The target is a phage putative head morphogenesis protein (SPP1 gp7 family) from Desulfonatronum thiosulfatophilum, possibly a single domain of it: MGGQVSTVRPFSLPMRQALKYWAAKIVLDADDFYRLAEDLRGRAFTVGALARANMVNDVYSSLGRALEQGSSFGEWKKSIADVIQASGWDRRRAELIFRTNVQSAFQAGRWKQMQAVKRARPYWRYVSVQDARTRPSHAALHGKVFHADDTFWDTFYPPNGYQCRCTVQTLSERQVEQYGYEVDAGIPGPTLVTDPRTGMETVISPFPDRGWETNQAKEAWTADLSKYPDWMRERLEQVV

The starting design is a 65-residue minibinder: MVEEIISLVEQGKITQEQFVKKLREAADKGASLDDLDRAADKFYWPYGVYEETAEEIEAILDKVQ

Structure prediction before any mutation:
């Protein structure tokens, strides 16, 4: 299972949930977005470095269509050519925006679905892509298994950084026993690692990238709007 | 007995209703629990499964035990 980043597939259940997650967002400018508590940002969307503020909504709408249609990055990039030209985004910036938001929406849809089948598949296994692009902290989590209700997922449920390709596999109790997986618990601590060439010791934290240390999907699916500022709560109450 | 099912899942050419039907057929024809489990695992990931469908799958697997 490692080594591959799933593309969003049209007409699947996680895709339907990803679309619901996306449609429930409130488009904000960057100042308002970053004033939100990190775990509440799943109900908001922003993108910076645009020539005009109204283009944030254009990007949001284009990403929603891309999720619905299963668009490639190339197809999406063509659909927002005017925004790119006006704002001067290079390919790397455009790709970061696309892949991060599409992956986030897909993993949020998976959160909802994985919760729904948790009785049948109560153990979740962290899966990182195993290539040179994968951050060592994310790769260190690969293959670890936790119960679905473990507090580990409050912090480590992917994505765990910009362009993070990590995902989660669900497992039945039978599979955990059959495969001999150990079930971990709680937050992994820092790990001391020795460089084999130099003998120098470093501490590797498996923690997500700064700014990605909360499970935005979990909070986005709750009905508890009381956690949001009053100005955002009114807008959220109008979203179906 | 399950290789056709797995191929369809990997190609994205099978609905949840079709999967349950084919899994039940394979179970009725004597497919092993290991084979049925392998097919189900491919379907649970990466597509996701309705709660009702998950219950149907587990019911099929339980009968084979």
């Amino acid at each position: 299972m490692g080594g591959q980043v799933s593309t969003v597939r049209p007409f699947s259940l996680p895709m339907r949930q990803a679309l619901k997650y996306w449609a429930a967002k409130i488009v904000l400018d960057a100042d308002d977005f970053y004033r939100l508590a990190e775990d509440l940002r799943g109900r908001a969307f922003t993108v910076g470095a645009l020539a005009r503020a109204n283009m944030v909504n254009d990007v949001y709408s284009s990403l929603g269509r891309a999720l619905e249609q299963g668009s490639s990055f190339g197809e999406w990039k063509k659909s927002i050519a005017d925004v790119i030209q006006a704002s001067g985004w290079d390919r790397r910036r455009a790709e970061l925006i696309f892949r991060t938001n599409v992956q986030s929406a897909f993993q949020a849809g998976r959160w909802k679905q994985m919760q729904a089948v948790k009785r049948a598949r109560p153990y979740w296994r962290y899966v990182s892509v195993q290539d040179a692009r994968t951050r060592p902290s994310h790769a260190a989590l690969h293959g670890k298994v936790f119960h679905a209700d473990d507090t580990f997922w409050d912090t480590f449920y992917p994505p765990n950084g910009y362009q993070c390709r990590c995902t989660v596999q669900t497992l039945s109790e039978r599979q955990v026993e059959q495969y001999g997986y150990e079930v971990d618990a709680g937050i992994p601590g820092p790990t001391l690692v020795t460089d084999p060439r130099t003998g120098m010791e470093t501490v590797i934290s498996p923690f997500p990238d700064r700014g990605w240390e909360t499970n935005q999907a979990k909070e986005a699916w709750t009905a508890d709007l009381s956690k949001y500022p009053d100005w955002m709560r009114e807008r959220l109450e109008q979203v179906v | 007995m399950v290789e056709e099912i797995i191929s369809l899942v990997e190609q994205g050419k099978i609905t949840q209703e079709q999967f349950v039907k084919k899994l039940r057929e394979a179970a009725d024809k004597g497919a092993s629990l290991d084979d049925l489990d392998r097919a189900a695992d491919k379907f649970y990931w990466p597509y996701g499964v309705y709660e009702e469908t998950a219950e149907e799958i587990e019911a099929i697997l339980d009968k084979v035990q």

The site on the target includes the N-terminal region around Phe11 and Leu13, the stretch from Phe106 to Arg121, a strand from Thr167 to Thr170, and helical residues from Arg174 to Tyr179. All complexes described here are models, and the binding outcomes are predicted from them, not measured. Each mutant is built on and compared with the reference, the best design so far. Initially this is the starting design, which has no reliable placement on the target.

## Mutant 1: E58W

The model predicts impaired binding for E58W. An acid in the binder's fourth helix becomes a bulky aromatic, but neither version docks convincingly, so contacts cannot explain the loss.

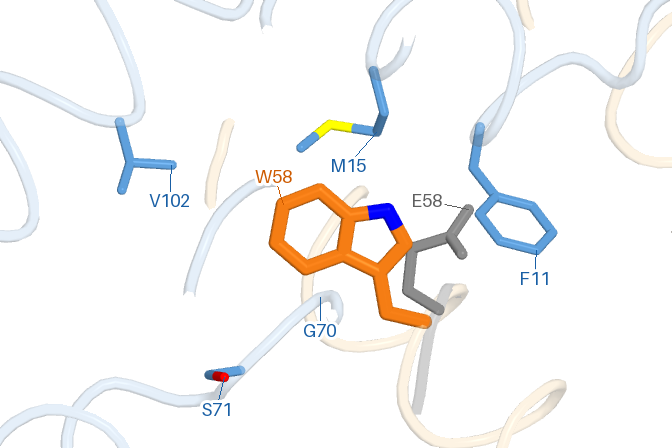
E58W near target Phe11, Met15 and Val102, with the old side chain gray, the new one orange and target residues blue. Here and below, any dashes link polar atoms that lie close in one sampled model; some don't hold up in repeat predictions, and the text doesn't count them.

## Mutant 2: W45T/Y47I/E58P

With W45T/Y47I/E58P, the modeled binder appears to bind less tightly. It loses two aromatics from helix 3 and gains a proline, which generally disrupts helices, in helix 4. The pose stays uncertain, and no single change can be blamed.

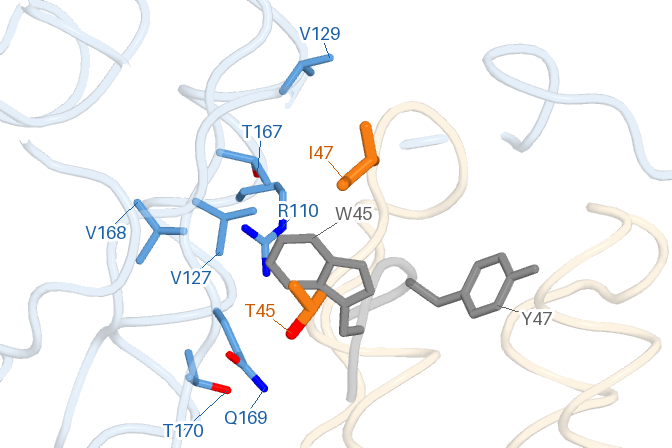
W45T and Y47I with target Arg110, Val127, Val129 and Thr167 to Thr170.

## Mutant 3: L61Y

Introduced into the reference, L61Y produces essentially no net change in predicted binding. A larger, partly polar ring in helix 4 leaves the placement unresolved, and the reference keeps Leu61.

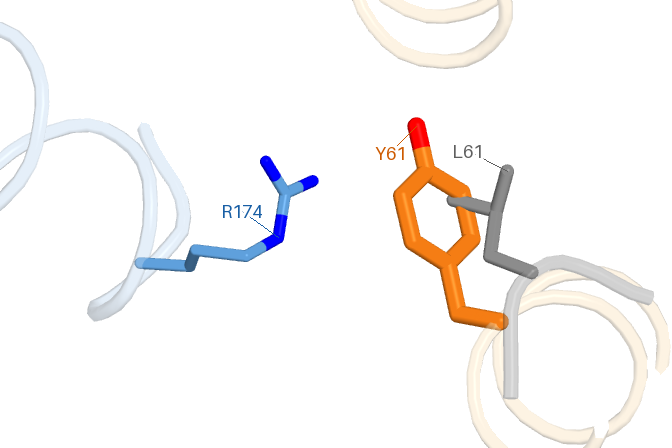
L61Y with target Arg174.

## Mutant 4: E58D

The predicted effect of E58D is reduced target engagement. Aspartate keeps the charge but is shorter and less favorable in helices. Without a trustworthy pose, it is unclear whether either difference matters.

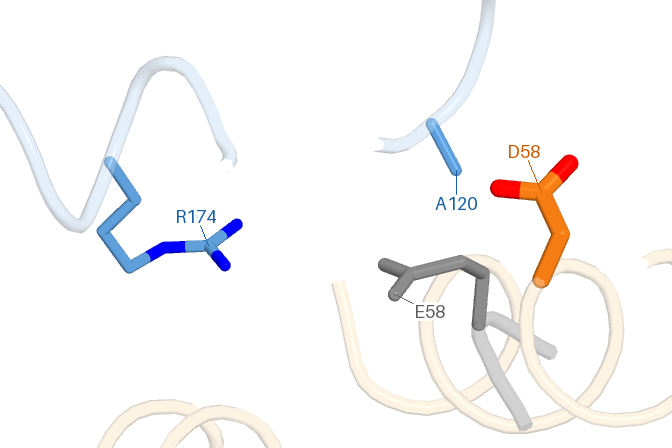
E58D with target Ala120 and Arg174.

## Mutant 5: Y44W/V49Y/E51W

Modeling of Y44W/V49Y/E51W indicates impaired binding. Larger aromatics in helix 3, the following loop and helix 4 do not settle the binder on the target, and their effects cannot be separated. The starting design remains the reference.

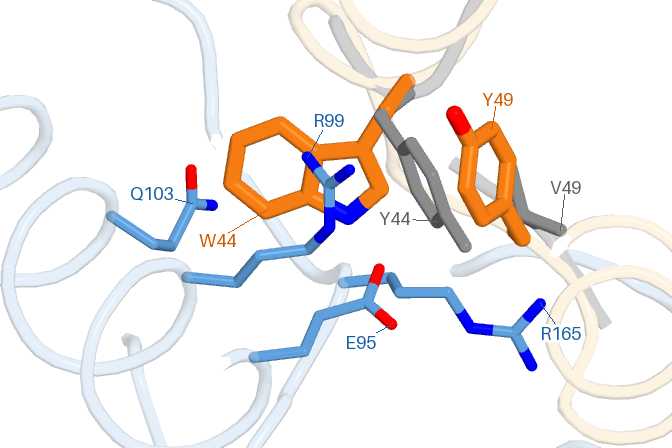
Y44W and V49Y with target Glu95, Arg99, Gln103 and Arg165.

## Mutant 6: G48D

With G48D, the binder is predicted to bind far more tightly. A well-defined pose emerges, in which Asp48, in the loop after helix 3, forms a salt bridge with target Arg16 and both hydrogen-bonds to and rests against target Gln17. Glycine has no side chain to offer these polar residues, so the carboxylate plausibly helps anchor the binder. This mutant becomes the reference.

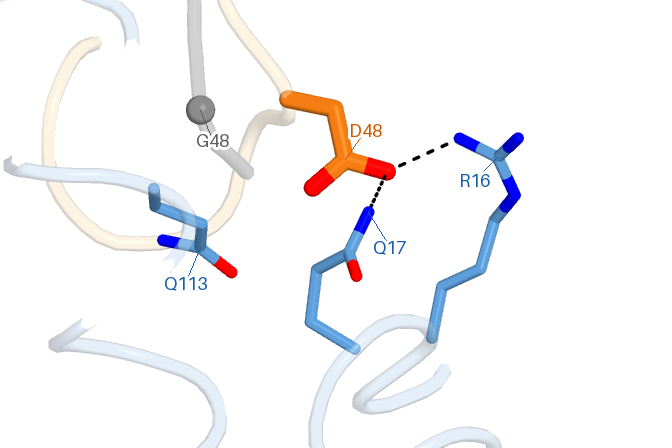
G48D with target Arg16, Gln17 and Gln113.

## Mutant 7: W45F

In the new reference, W45F leaves predicted binding about the same. Binder Trp45, in helix 3, lies against target Phe11, Phe106, Arg110 and Thr167, with backbone-mediated hydrogen bonds to Arg110 and Gln113. Phenylalanine keeps only the packing with Phe106 and Arg110, which suggests that an aromatic ring against this pair supplies much of what the position needs. Trp45 stays.

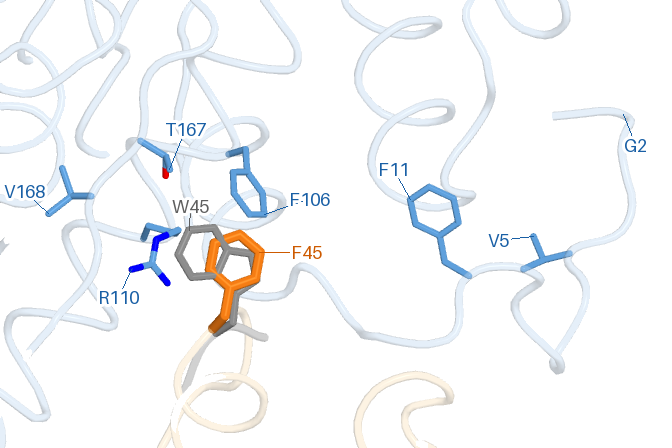
W45F with target Phe11, Phe106, Arg110 and Thr167.

## Mutant 8: Y47M

Predicted target engagement falls with Y47M. The ring of binder Tyr47, in helix 3, sits against target Leu13, whereas methionine only grazes Leu13 and Gln113. Binder Tyr44 also loses a backbone hydrogen bond with target Arg110. In this pose, the slimmer side chain seems to cover the leucine less well, and Tyr47 is kept.

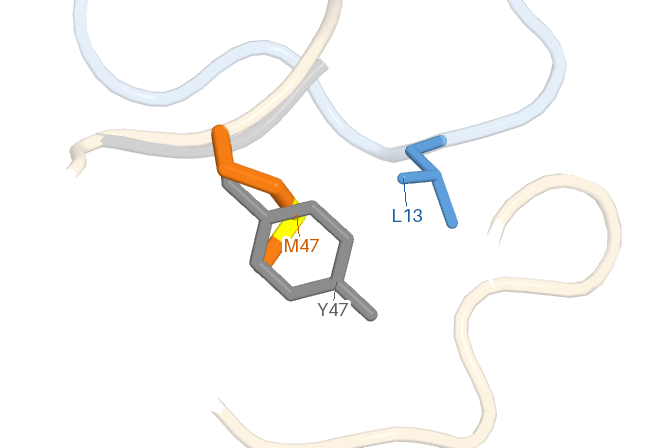
Y47M with target Leu13.

## Mutant 9: E51V

The model predicts weaker binding for E51V. Binder Glu51, in helix 4, forms a salt bridge with target Arg119, while valine merely brushes Ala116. Binder Tyr47 gains a backbone hydrogen bond with target Gln113, but Tyr44 loses its bond with Arg110. The short, nonpolar side chain is probably a poor partner for the arginine.

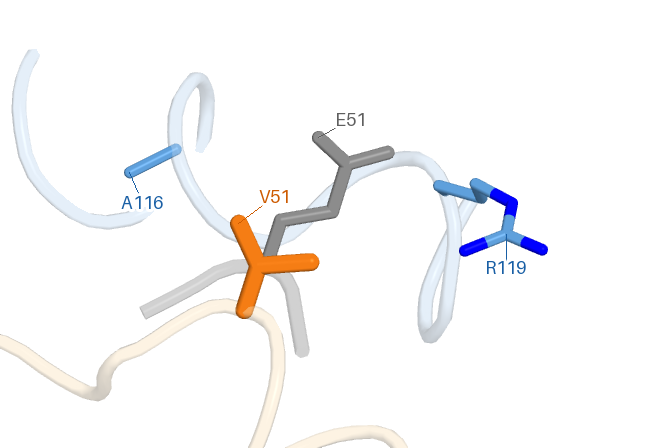
E51V with target Ala116 and Arg119.

## Mutant 10: E58T

With E58T, the binder appears to hold the target less tightly in the model. Binder Glu58 packs against target Ala120 and pairs with Arg121; threonine makes only marginal contact with Ala120. The binder's Asp37 hydrogen bond to Tyr179 and Asp62 salt bridge to Arg174 also disappear, although Tyr47 gains a backbone bond with Gln113. A long acid here may steady the surrounding polar network.

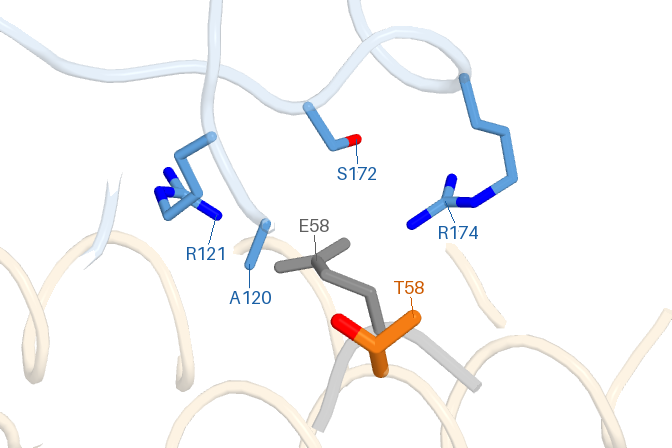
E58T with target Ala120, Arg121, Ser172 and Arg174.

## Mutant 11: D37G

Introduced into the reference, D37G produces a large loss in predicted binding. Binder Asp37, in helix 3, forms a salt bridge with target Arg174 and a hydrogen bond with Tyr179. Glycine manages only a backbone hydrogen bond with Arg174. The pose shifts, separating binder Leu33 from Arg174 and binder Tyr47 from Leu13, so the aspartate likely helps position the whole helix.

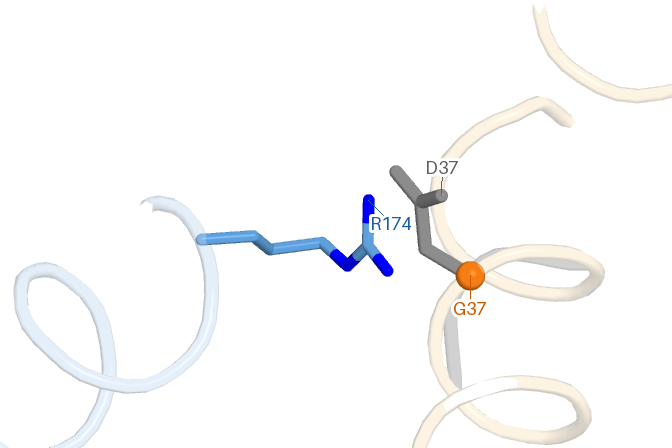
D37G with target Arg174.

## Mutant 12: E51D

The computed effect of E51D is reduced engagement, even though aspartate preserves the salt bridge with target Arg119. Binder Tyr47 gains a backbone hydrogen bond with Gln113 but no longer packs against Leu13. Taken with E51V, this suggests that length matters as well as charge: glutamate may reach the arginine without disturbing nearby packing. The G48D design remains the reference.

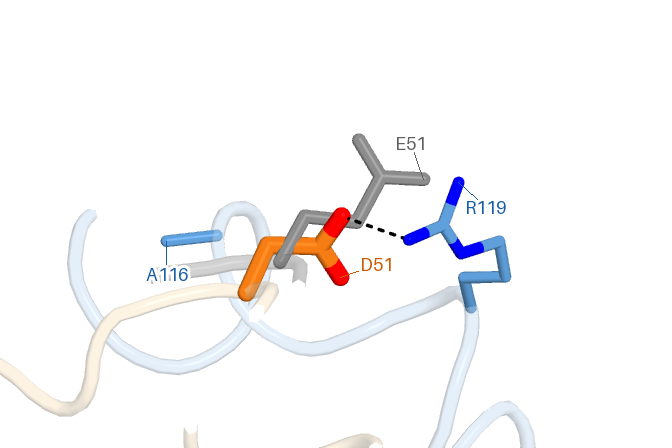
E51D with target Ala116 and Arg119.

## Mutant 13: P46Y/Y47M/D48G

Modeling of P46Y/Y47M/D48G indicates improved binding, with a shifted pose. Binder Pro46, in helix 3, packs against target Phe11 and Leu13, while its tyrosine replacement only skims Ser12 and Pro14. Met47 trades the ring packing on Leu13 for contact with Ser12 and a hydrogen bond between its own backbone and that of Leu13. Restoring Gly48 gives up the Arg16 and Gln17 interactions, leaving light contact with Leu13 and Pro14.

Y47M alone lowers predicted binding and G48D alone greatly raises it, so these positions appear to depend on one another. The segment may now fit the target backbone better, but no single change can take the credit. All three carry forward into the new reference.

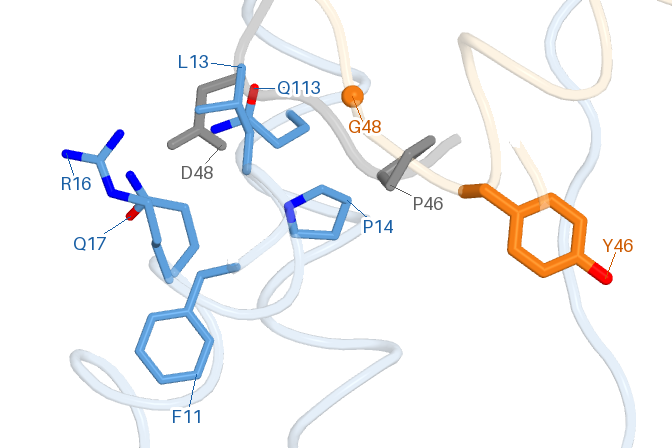
P46Y and D48G with target Phe11, Leu13, Pro14, Arg16 and Gln17.

## Mutant 14: Y46Q

With Y46Q, the binder is expected to bind more tightly. Instead of tyrosine's glancing contacts, Gln46 makes a backbone-mediated hydrogen bond with target Ser12. Binder Thr15 and Met47 now pack against target Phe11, and Trp45 against Met1. The narrower, flexible side chain may let the target's N-terminal segment settle closer. This mutant becomes the reference.

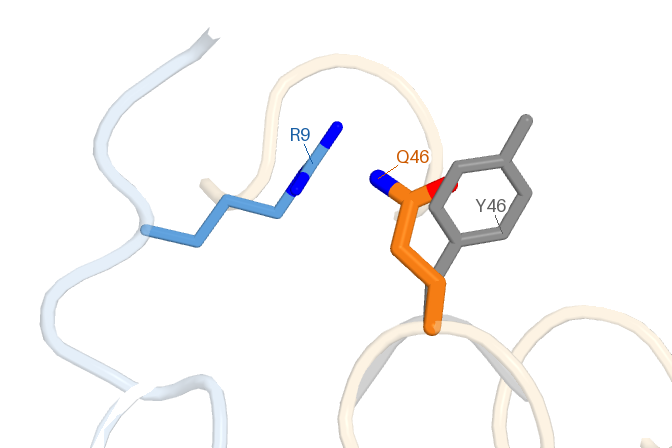
Y46Q with target Arg9.

## Mutant 15: D37E

In this reference, D37E produces a large drop in predicted binding. Glutamate keeps the salt bridge with target Arg174 and the packing against Gln175, but hydrogen-bonds to Gln175 instead of Tyr179. Binder Glu58 and Leu61 even gain contacts with Arg174, so the contacts do not readily explain the size of the drop. Both replacements of Asp37 lose the Tyr179 bond, which hints that aspartate's exact reach matters.

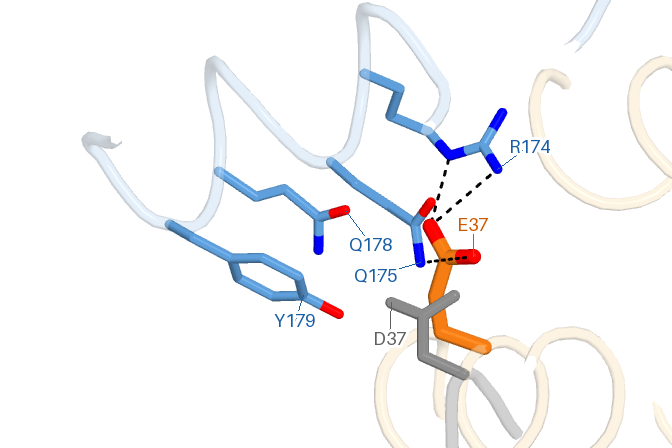
D37E with target Arg174, Gln175, Gln178 and Tyr179.

## Mutant 16: E58I

Predicted target engagement is greatly reduced by E58I. Isoleucine packs against target Ala120 but cannot replace the salt bridge with Arg121. Binder Asp62 also loses its pairing with Arg174, while Ala54 parts from Val117 and Met47 from Ser12. As with threonine, removing the long acid seems to loosen contacts well beyond this position.

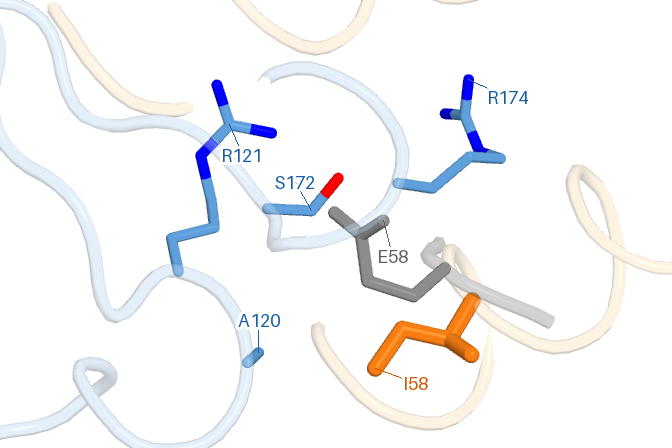
E58I with target Ala120, Arg121, Ser172 and Arg174.

## What the target favors

The best design overall is mutant 14: MVEEIISLVEQGKITQEQFVKKLREAADKGASLDDLDRAADKFYWQMGVYEETAEEIEAILDKVQ

It differs from the start only by P46Q/Y47M, yet has a well-defined modeled interface and far better predicted binding.

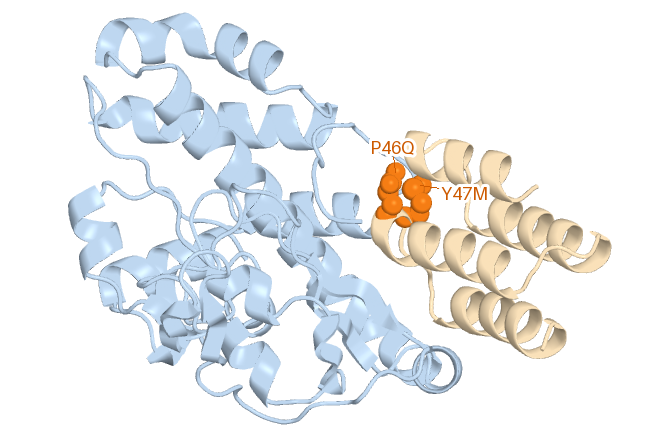
The final complex, with the target pale blue, the binder pale orange and side chains that differ from the start as orange spheres.

The predictions favor acids of the right length facing the target's arginines: binder Asp37 for Arg174 and Tyr179, Glu51 for Arg119, and Glu58 for Arg121. Binder Asp41 and Asp62 add salt bridges to Arg121 and Arg174, and Tyr44 and Ala54 cover Val117, though none of these four is varied alone.

At binder position 45, the models favor an aromatic against target Phe106 and Arg110, with tryptophan and phenylalanine performing similarly. Along target Phe11 to Leu13, they favor flexible Gln46 and Met47, with backbone hydrogen bonding, alongside Gly48. This segment is best treated as a unit, since Tyr47 and Asp48 are preferred in the earlier pose with Pro46.

The predictions argue against removing or lengthening the acid at binder position 37, shortening or neutralizing the one at 51, and replacing Glu58, where every substitute tried fares worse. Keeping the charge alone is not enough at any of the three.